Biochemist: The target is a ubiquitin-like domain-containing protein from Halobacteria, possibly just one domain of it, and the binder is an antibody Fv.

Target: MGERIHVEGTEVPVESGTTVQQLKERLGRDDGELATYEENGEVKVLGDRDIVADAVPEETNIILTDINT

Starting design: VH: QVKLQQSGAEFVKAGASVKLSCKTSGYTFTDRFIHWVKQSPGQGLEWIGEIFPGIDKTNYNQKFKGKATLTVDKSSSTAYMHLNSLTSEDSAVYYCTSRNGEDESWGQGTTVTVSS VL: DIELTQSPLSLPVSLGDQASISCTSSQSPFSKNIYSLLHWYLQKPGQSPKLLIYTISTRVSGVPDRFSGSGSGTDFTLKISRVEAADLGIYFCSQESPKSITFGGGTKLEIK

Folding the sequences together gives this model.
Amino acid sequence: MGERIHVEGTEVPVESGTTVQQLKERLGRDDGELATYEENGEVKVLGDRDIVADAVPEETNIILTDINT
Amino acid sequence: QVKLQQSGAEFVKAGASVKLSCKTSGYTFTDRFIHWVKQSPGQGLEWIGEIFPGIDKTNYNQKFKGKATLTVDKSSSTAYMHLNSLTSEDSAVYYCTSRNGEDESWGQGTTVTVSS
Amino acid sequence: DIELTQSPLSLPVSLGDQASISCTSSQSPFSKNIYSLLHWYLQKPGQSPKLLIYTISTRVSGVPDRFSGSGSGTDFTLKISRVEAADLGIYFCSQESPKSITFGGGTKLEIK
């Protein structure tokens, strides 16, 4: 599953059961940032309550974007 | 696979308290949020709150702070919601849910009927 | 606190019709995550709600392709291209934020 993932190019090991919300907290990121990744050329969105290791394959690069306009 | 089995209907008097249960199976209990949702007559849905059993973290809808208390028993993979000081406005169907990504399961609901 | 306003409250249709259900968020354009975490549910009579569309437009596994979700900003739409009897019930939109979840008021899809 996705126990070794990247956040904006930097490898971040994640434990089983780590949510996207917990990942943002662990990295000191803003709660409101949108987590996305690319799959087959398409941008996919992660919900804050998604389990990272289950939601994305290993080595997936997650982008956190502040979309406040 | 994932199953949430809720406790049976409650028929209680105003002023009393009730504790609803939600027994889970088919996944690792500590790995998902469990949410509680109220469905009022007229079929509106209101999110009550959530608990993440892995780190004992809770978030509540401000409207339900002081009304609802969420707890878990990890040894039985069961979540609980305690509702206090019941009034007729608390008469509703209460659901528990658990989700990981698009994989979401709901309990069957527990009807609470509060009589004066 | 976000409010979600659904329209219409009741949508009478004939089988085979197209149906369109609107969900509008009260969230300010300066709010975070509003565009991504909008979901759609169907509650059939006598059943628990069931997730249909995850994050605006992603159909949950097993949901027919006649269901489509779209939207941006504060305005979101669920479309059903050819309504079948199995599609009847109450549709809810839902928006999740980091520490809370909000539901719309519901739209009842019913036979004329």

How does the antibody sit?

Structural biologist: Mostly against loops. Numbering each chain sequentially, target R49 forms salt bridges with heavy-chain E50 and light-chain E96 and lies against heavy-chain F33. CDR-H3 hydrogen-bonds to target D50, I51 and D54, while CDR-L1 reaches target G32, L34 and N68. All structures and outcomes here are model predictions, so experiments might disagree.

Biochemist: That is our first template, the best design so far. Should I prioritize trial 1, heavy-chain F33→Y and F52→Y with light-chain E96→L?

Structural biologist: No particular reason; predicted binding is about unchanged. In the template, the two rings meet target R49 and T19. The mutations add hydroxyls and remove an acid that pairs with R49, but the variant's pose is too uncertain to explain the tie. The template stays.

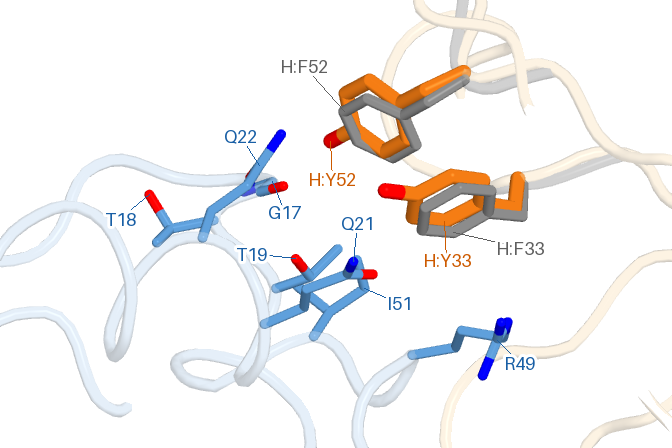
Heavy-chain F33→Y and F52→Y overlaid on the template pose near target T19 and R49, with old side chains gray, new ones orange and target residues blue. Throughout, dashed lines are the polar contacts of just the one model drawn; the discussion ignores those that don't recur across predictions.

Biochemist: What verdict would you give trial 2, heavy-chain K57→S and N100→S with light-chain S36→N?

Structural biologist: Unfavourable; predicted binding goes down. Heavy-chain K57 pairs with target E25, heavy-chain N100 hydrogen-bonds to target I51 and D54, and light-chain S36 touches target L34. No reliable pose emerges, but the short serines may fail to reach those polar partners.

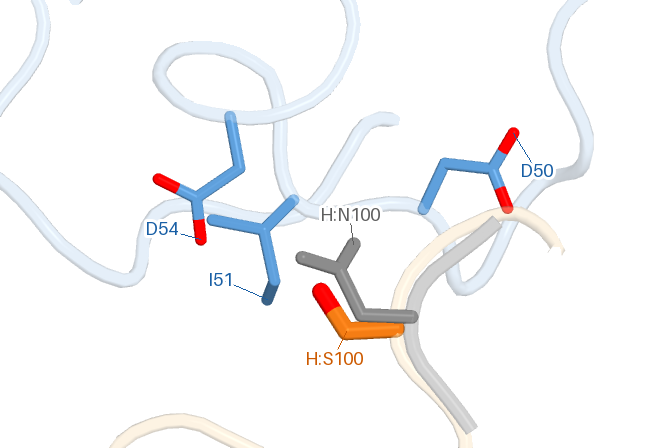
Heavy-chain N100→S overlaid on the template pose beside target D50, I51 and D54.

Biochemist: Does trial 3, heavy-chain N100→H with light-chain K32→G and P98→A, make the association less stable?

Structural biologist: Yes, it is predicted to be less stable. Heavy-chain N100 loses its amide, light-chain K32 the charge that pairs with target D30, and light-chain P98 the ring beside target D31. Without a dependable pose, I can't separate their effects.

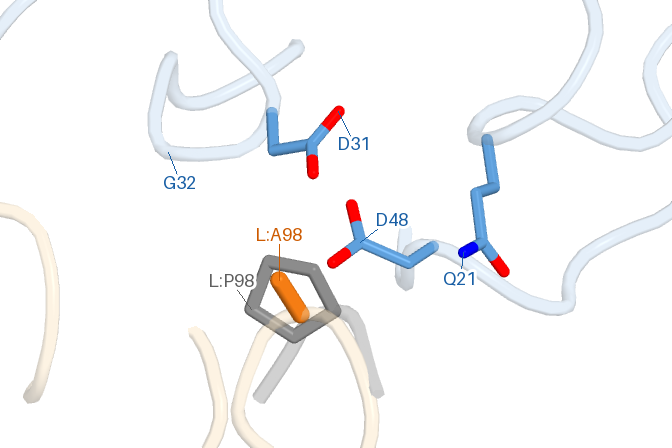
Light-chain P98→A overlaid on the template pose near target Q21 and D31.

Biochemist: Is trial 4, light-chain N33→G and L37→M, an improvement?

Structural biologist: No, a predicted regression. In CDR-L1, N33 rests on target G32 and L37 grazes target V45 through D48. Glycine may loosen the loop, though the new contacts are uncertain.

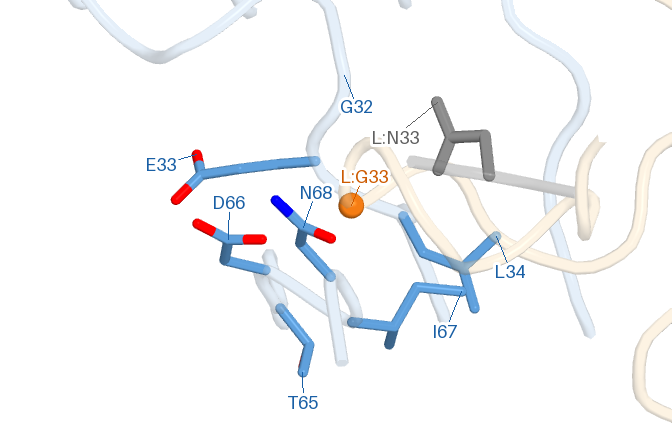
Light-chain N33→G overlaid on the template pose near target G32, L34 and N68.

Biochemist: Should I prioritize trial 5, heavy-chain D31→Q, F52→M and K57→Y?

Structural biologist: No, deprioritize it; predicted binding falls. Heavy-chain D31 only skims target S16, G17 and I51. The other mutations remove the ring against target T19 and the charge facing target E25. Either could matter, but the variant has no settled placement.

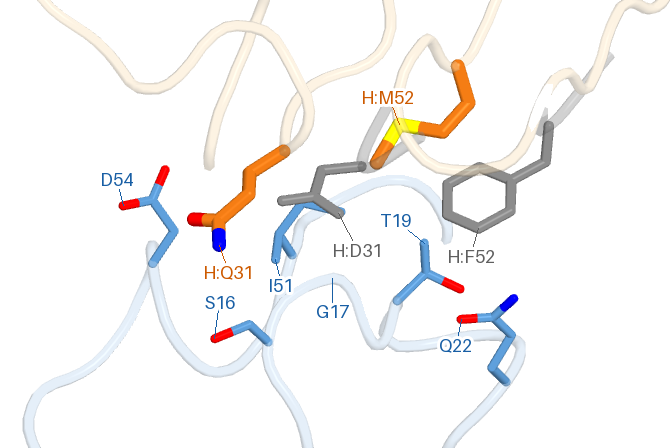
Heavy-chain D31→Q and F52→M near target S16, G17 and T19.

Biochemist: Your verdict on trial 6, heavy-chain F52→S and N59→K with light-chain L37→I?

Structural biologist: Unfavourable; computed binding goes down. Heavy-chain N59 has no lasting contact and light-chain L37 only marginal ones, so I suspect the loss of the heavy-chain ring on target T19. The pose is too doubtful to confirm that.

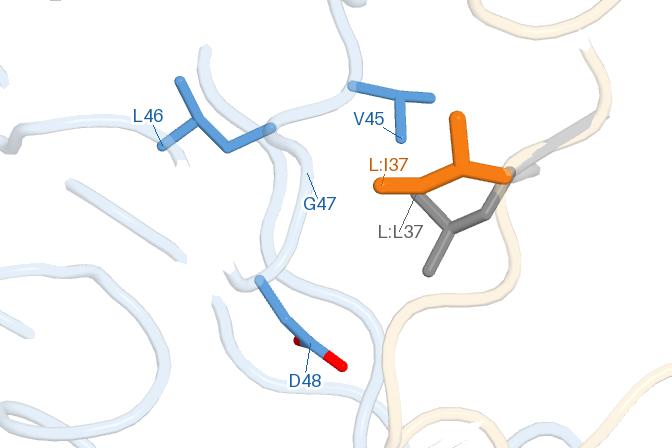
Light-chain L37→I overlaid on the template pose beside target V45 through D48.

Biochemist: Does trial 7, heavy-chain F33→W with light-chain F30→T and I101→L, destabilize the association?

Structural biologist: Yes, in the prediction. Heavy-chain F33 lies against target R49, light-chain I101 brushes it, and the light-chain F30 backbone bonds to target N68. Tryptophan might crowd the arginine, but no trustworthy pose shows this.

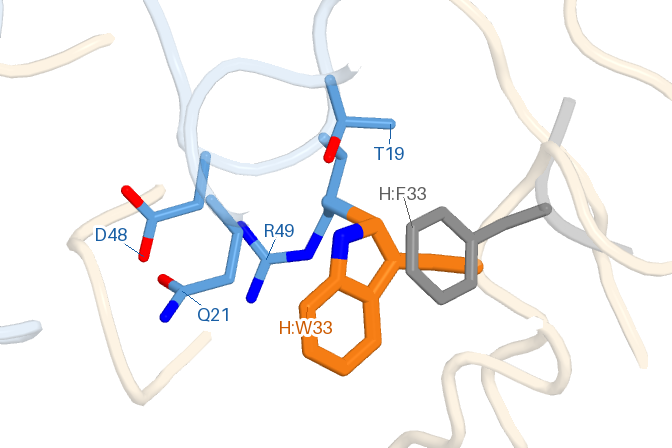
Heavy-chain F33→W near target T19, Q21 and R49.

Biochemist: Does trial 8, light-chain F30→L and P98→V, improve binding?

Structural biologist: No, it is predicted to regress. Both template residues bond through their backbones, F30 to target N68 and P98 to target Q21 and R49. New side chains could disturb those bonds by reshaping the loops, though the variant's placement is unclear. The starting design remains the template.

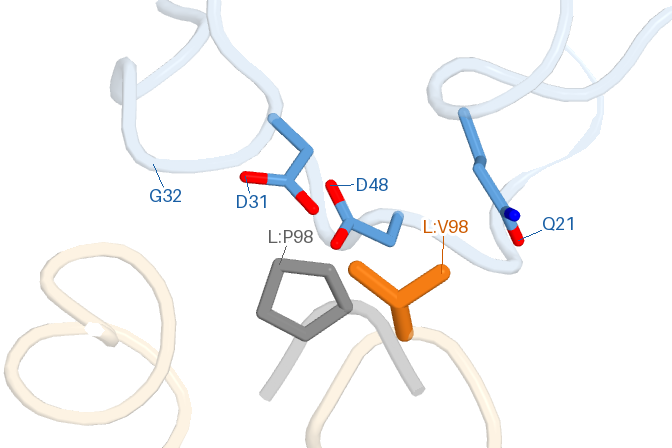
Light-chain P98→V overlaid on the template pose near target Q21 and D31.

Biochemist: Should I prioritize trial 9, heavy-chain D31→H, G54→Q and G101→V?

Structural biologist: Yes; predicted binding rises sharply. Where aspartate only skimmed the surface, heavy-chain H31 hydrogen-bonds to target S16 and the G17 backbone. Heavy-chain Q54 reaches that backbone and target Q22, where glycine had no steady contact. Heavy-chain V101 keeps the backbone bond to target D50 and adds packing against D50 and A55.

Light-chain K32 no longer packs against target D30, and light-chain Y54 loses its bond to target D50. Still, hydrogen-bond donors suit an exposed loop backbone and valine fills space, which plausibly outweighs those losses. All three mutations enter the template.

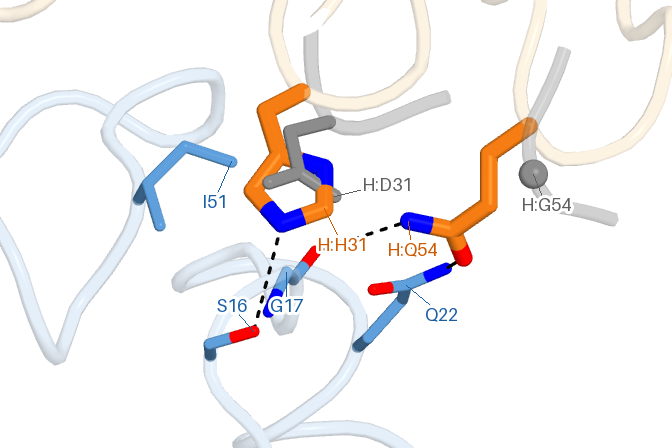
Heavy-chain D31→H and G54→Q beside target S16, G17 and Q22.

Biochemist: What is your verdict on trial 10, light-chain T58→S and S97→G?

Structural biologist: Favourable; predicted binding goes up greatly. Light-chain S58 now just reaches target K44, and light-chain G97 keeps the backbone bond to target R49. Target D54 switches its hydrogen bond from heavy-chain N100 to H31, and light-chain E96 loses packing against R49. These shifts don't explain so large a gain, though glycine may ease the fit of CDR-L3. Both mutations carry forward.

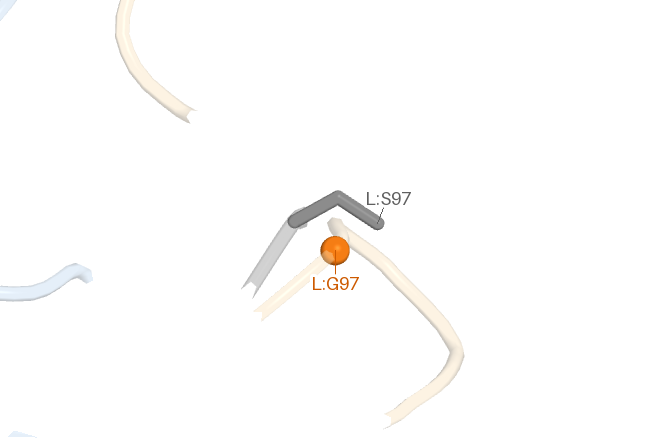
Light-chain S97→G, with no target residue close enough to draw.

Biochemist: Does trial 11, light-chain K32→F and P98→S, make the complex less stable?

Structural biologist: Yes, far less stable in the model. Light-chain K32 lies against target G32 and I67 and hydrogen-bonds to N68, while light-chain P98 only grazes target R49. Phenylalanine can't make that bond and serine may slacken CDR-L3, but no credible pose tells these apart. We keep the template.

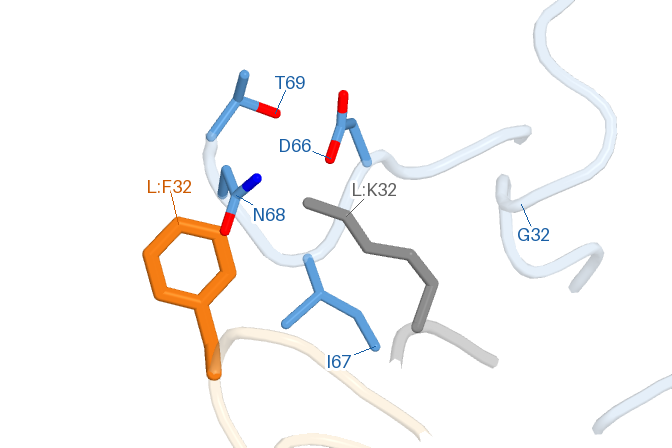
Light-chain K32→F overlaid on the template pose near target G32, I67 and N68.

Biochemist: Is trial 12, light-chain S58→N and G97→N, an improvement?

Structural biologist: No, a predicted regression. Light-chain N58 still brushes target K44 and light-chain N97 keeps the backbone bond to target R49, so the contacts don't explain it. Neither mutation is kept.

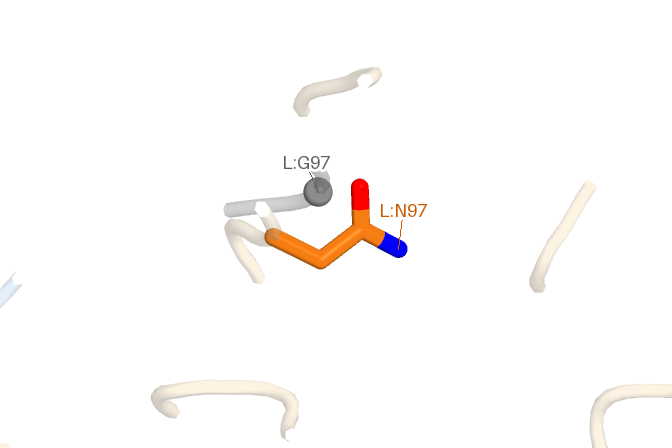
Light-chain G97→N, with no target residue near enough to show.

Biochemist: Should I prioritize trial 13, heavy-chain E50→P with light-chain L37→G and G97→E?

Structural biologist: No; predicted binding falls steeply. Proline removes the heavy-chain salt bridge to target R49, and glycine removes the light-chain leucine now touching target G47. Glutamate also adds bulk where light-chain G97 bonds to R49. Any could contribute, and the pose is unresolved.

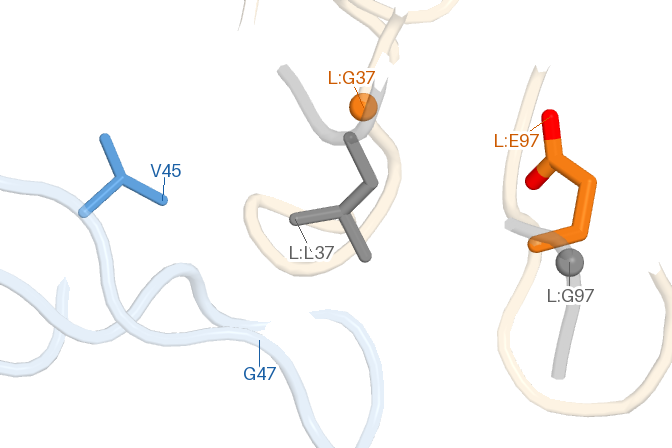
Light-chain L37→G and G97→E overlaid on the template pose near target V45 and G47.

Biochemist: Your verdict on trial 14, heavy-chain N100→D with light-chain Y54→H?

Structural biologist: Very unfavourable; computed binding drops far. Heavy-chain N100 hydrogen-bonds to the target I51 backbone, while light-chain Y54, in the framework, only grazes target K44. Aspartate lacks the amide donor and brings negative charge near target D50 and D54. That is a plausible cause, but the pose is uncertain. The template stands.

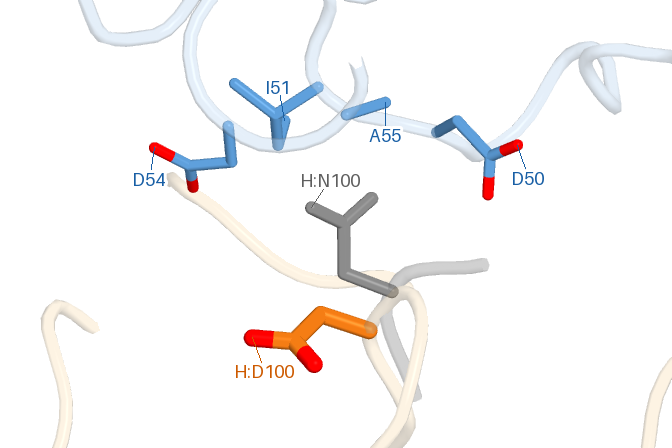
Heavy-chain N100→D beside target D50, I51 and D54.

Biochemist: Does trial 15, heavy-chain I55→D with light-chain P29→L and K32→F, destabilize the association?

Structural biologist: No, it is predicted to become more stable. Heavy-chain 55 and light-chain 29 have no steady contact before or after, and light-chain F32 trades the lysine's contacts for a glancing one with target N68. Their neighbours change, though: light-chain Y35 now lies against target G32 and L34, replacing N33 and S36, and light-chain F30 meets target I67.

CDR-L1 seems to rearrange, putting aromatic rings on nonpolar surface. Light-chain K32→F was also in trial 11, so its effect may depend on its companions. All three mutations join the template.

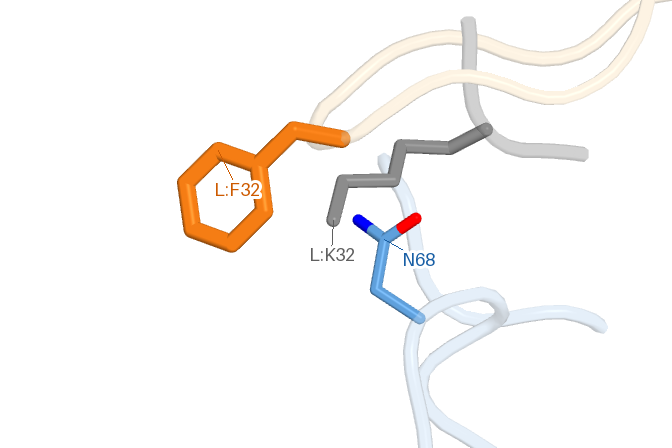
Light-chain K32→F near target N68, with the previous binder overlaid on the new pose.

Biochemist: Does trial 16, light-chain F30→P and N33→H, improve binding?

Structural biologist: No, it is a large predicted regression. Light-chain P30 still touches target I67, but H33 loses the asparagine's faint contacts with target G32 and N68. Light-chain Y35 also loses its packing against target G32 and L34 and its hydrogen bond to D48, suggesting that the loop no longer holds the tyrosine in place.

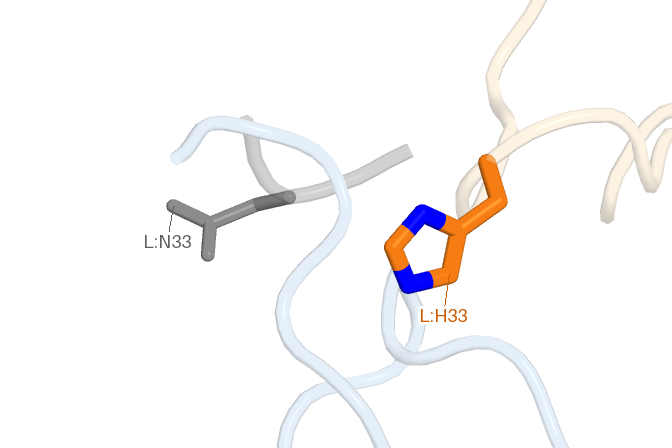
Light-chain N33→H, with the template overlaid on the new pose and no target residue close enough to draw.

Biochemist: Which design is best overall?

Structural biologist: The one from trial 15, predicted to bind far better than the start, with a confidently modelled interface. It carries heavy-chain D31→H, G54→Q, I55→D and G101→V, and light-chain P29→L, K32→F, T58→S and S97→G.

Final design: VH: QVKLQQSGAEFVKAGASVKLSCKTSGYTFTHRFIHWVKQSPGQGLEWIGEIFPQDDKTNYNQKFKGKATLTVDKSSSTAYMHLNSLTSEDSAVYYCTSRNVEDESWGQGTTVTVSS VL: DIELTQSPLSLPVSLGDQASISCTSSQSLFSFNIYSLLHWYLQKPGQSPKLLIYTISSRVSGVPDRFSGSGSGTDFTLKISRVEAADLGIYFCSQEGPKSITFGGGTKLEIK

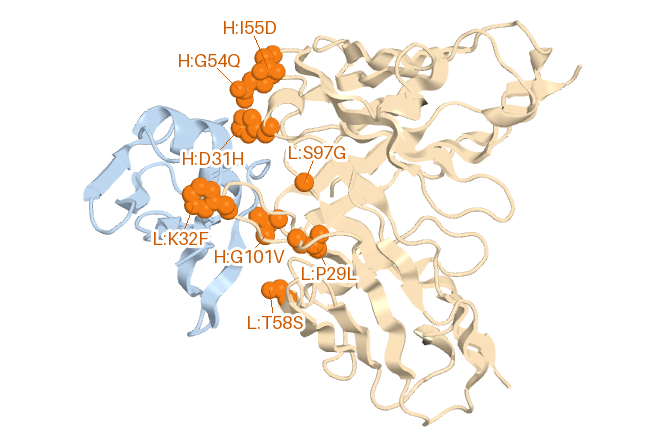
The final complex, with the target pale blue, the binder pale orange and side chains that differ from the start as orange spheres.

Biochemist: So what does this target want from a binder?

Structural biologist: The predictions favor enclosing target R49 with acids at heavy-chain 50 and light-chain 96, a ring at heavy-chain 33, and backbone bonds from light-chain G97 and P98. They favor polar side chains at heavy-chain 31 and 54, here histidine and glutamine, for target S16, G17, Q22 and D54. Around target D50, I51 and A55, they favor a neutral amide at heavy-chain 100 and a small hydrophobe at 101. Aromatics at heavy-chain 52 cover target T19 and I51, and those at light-chain 30 and 35 cover target G32, L34 and I67.

They argue against replacing heavy-chain N100, notably with an acid, or heavy-chain E50 or light-chain P98, against enlarging light-chain G97, and against CDR-L1 changes that dislodge Y35. Every trial combines mutations, so these preferences are inferred from groups rather than established for single residues.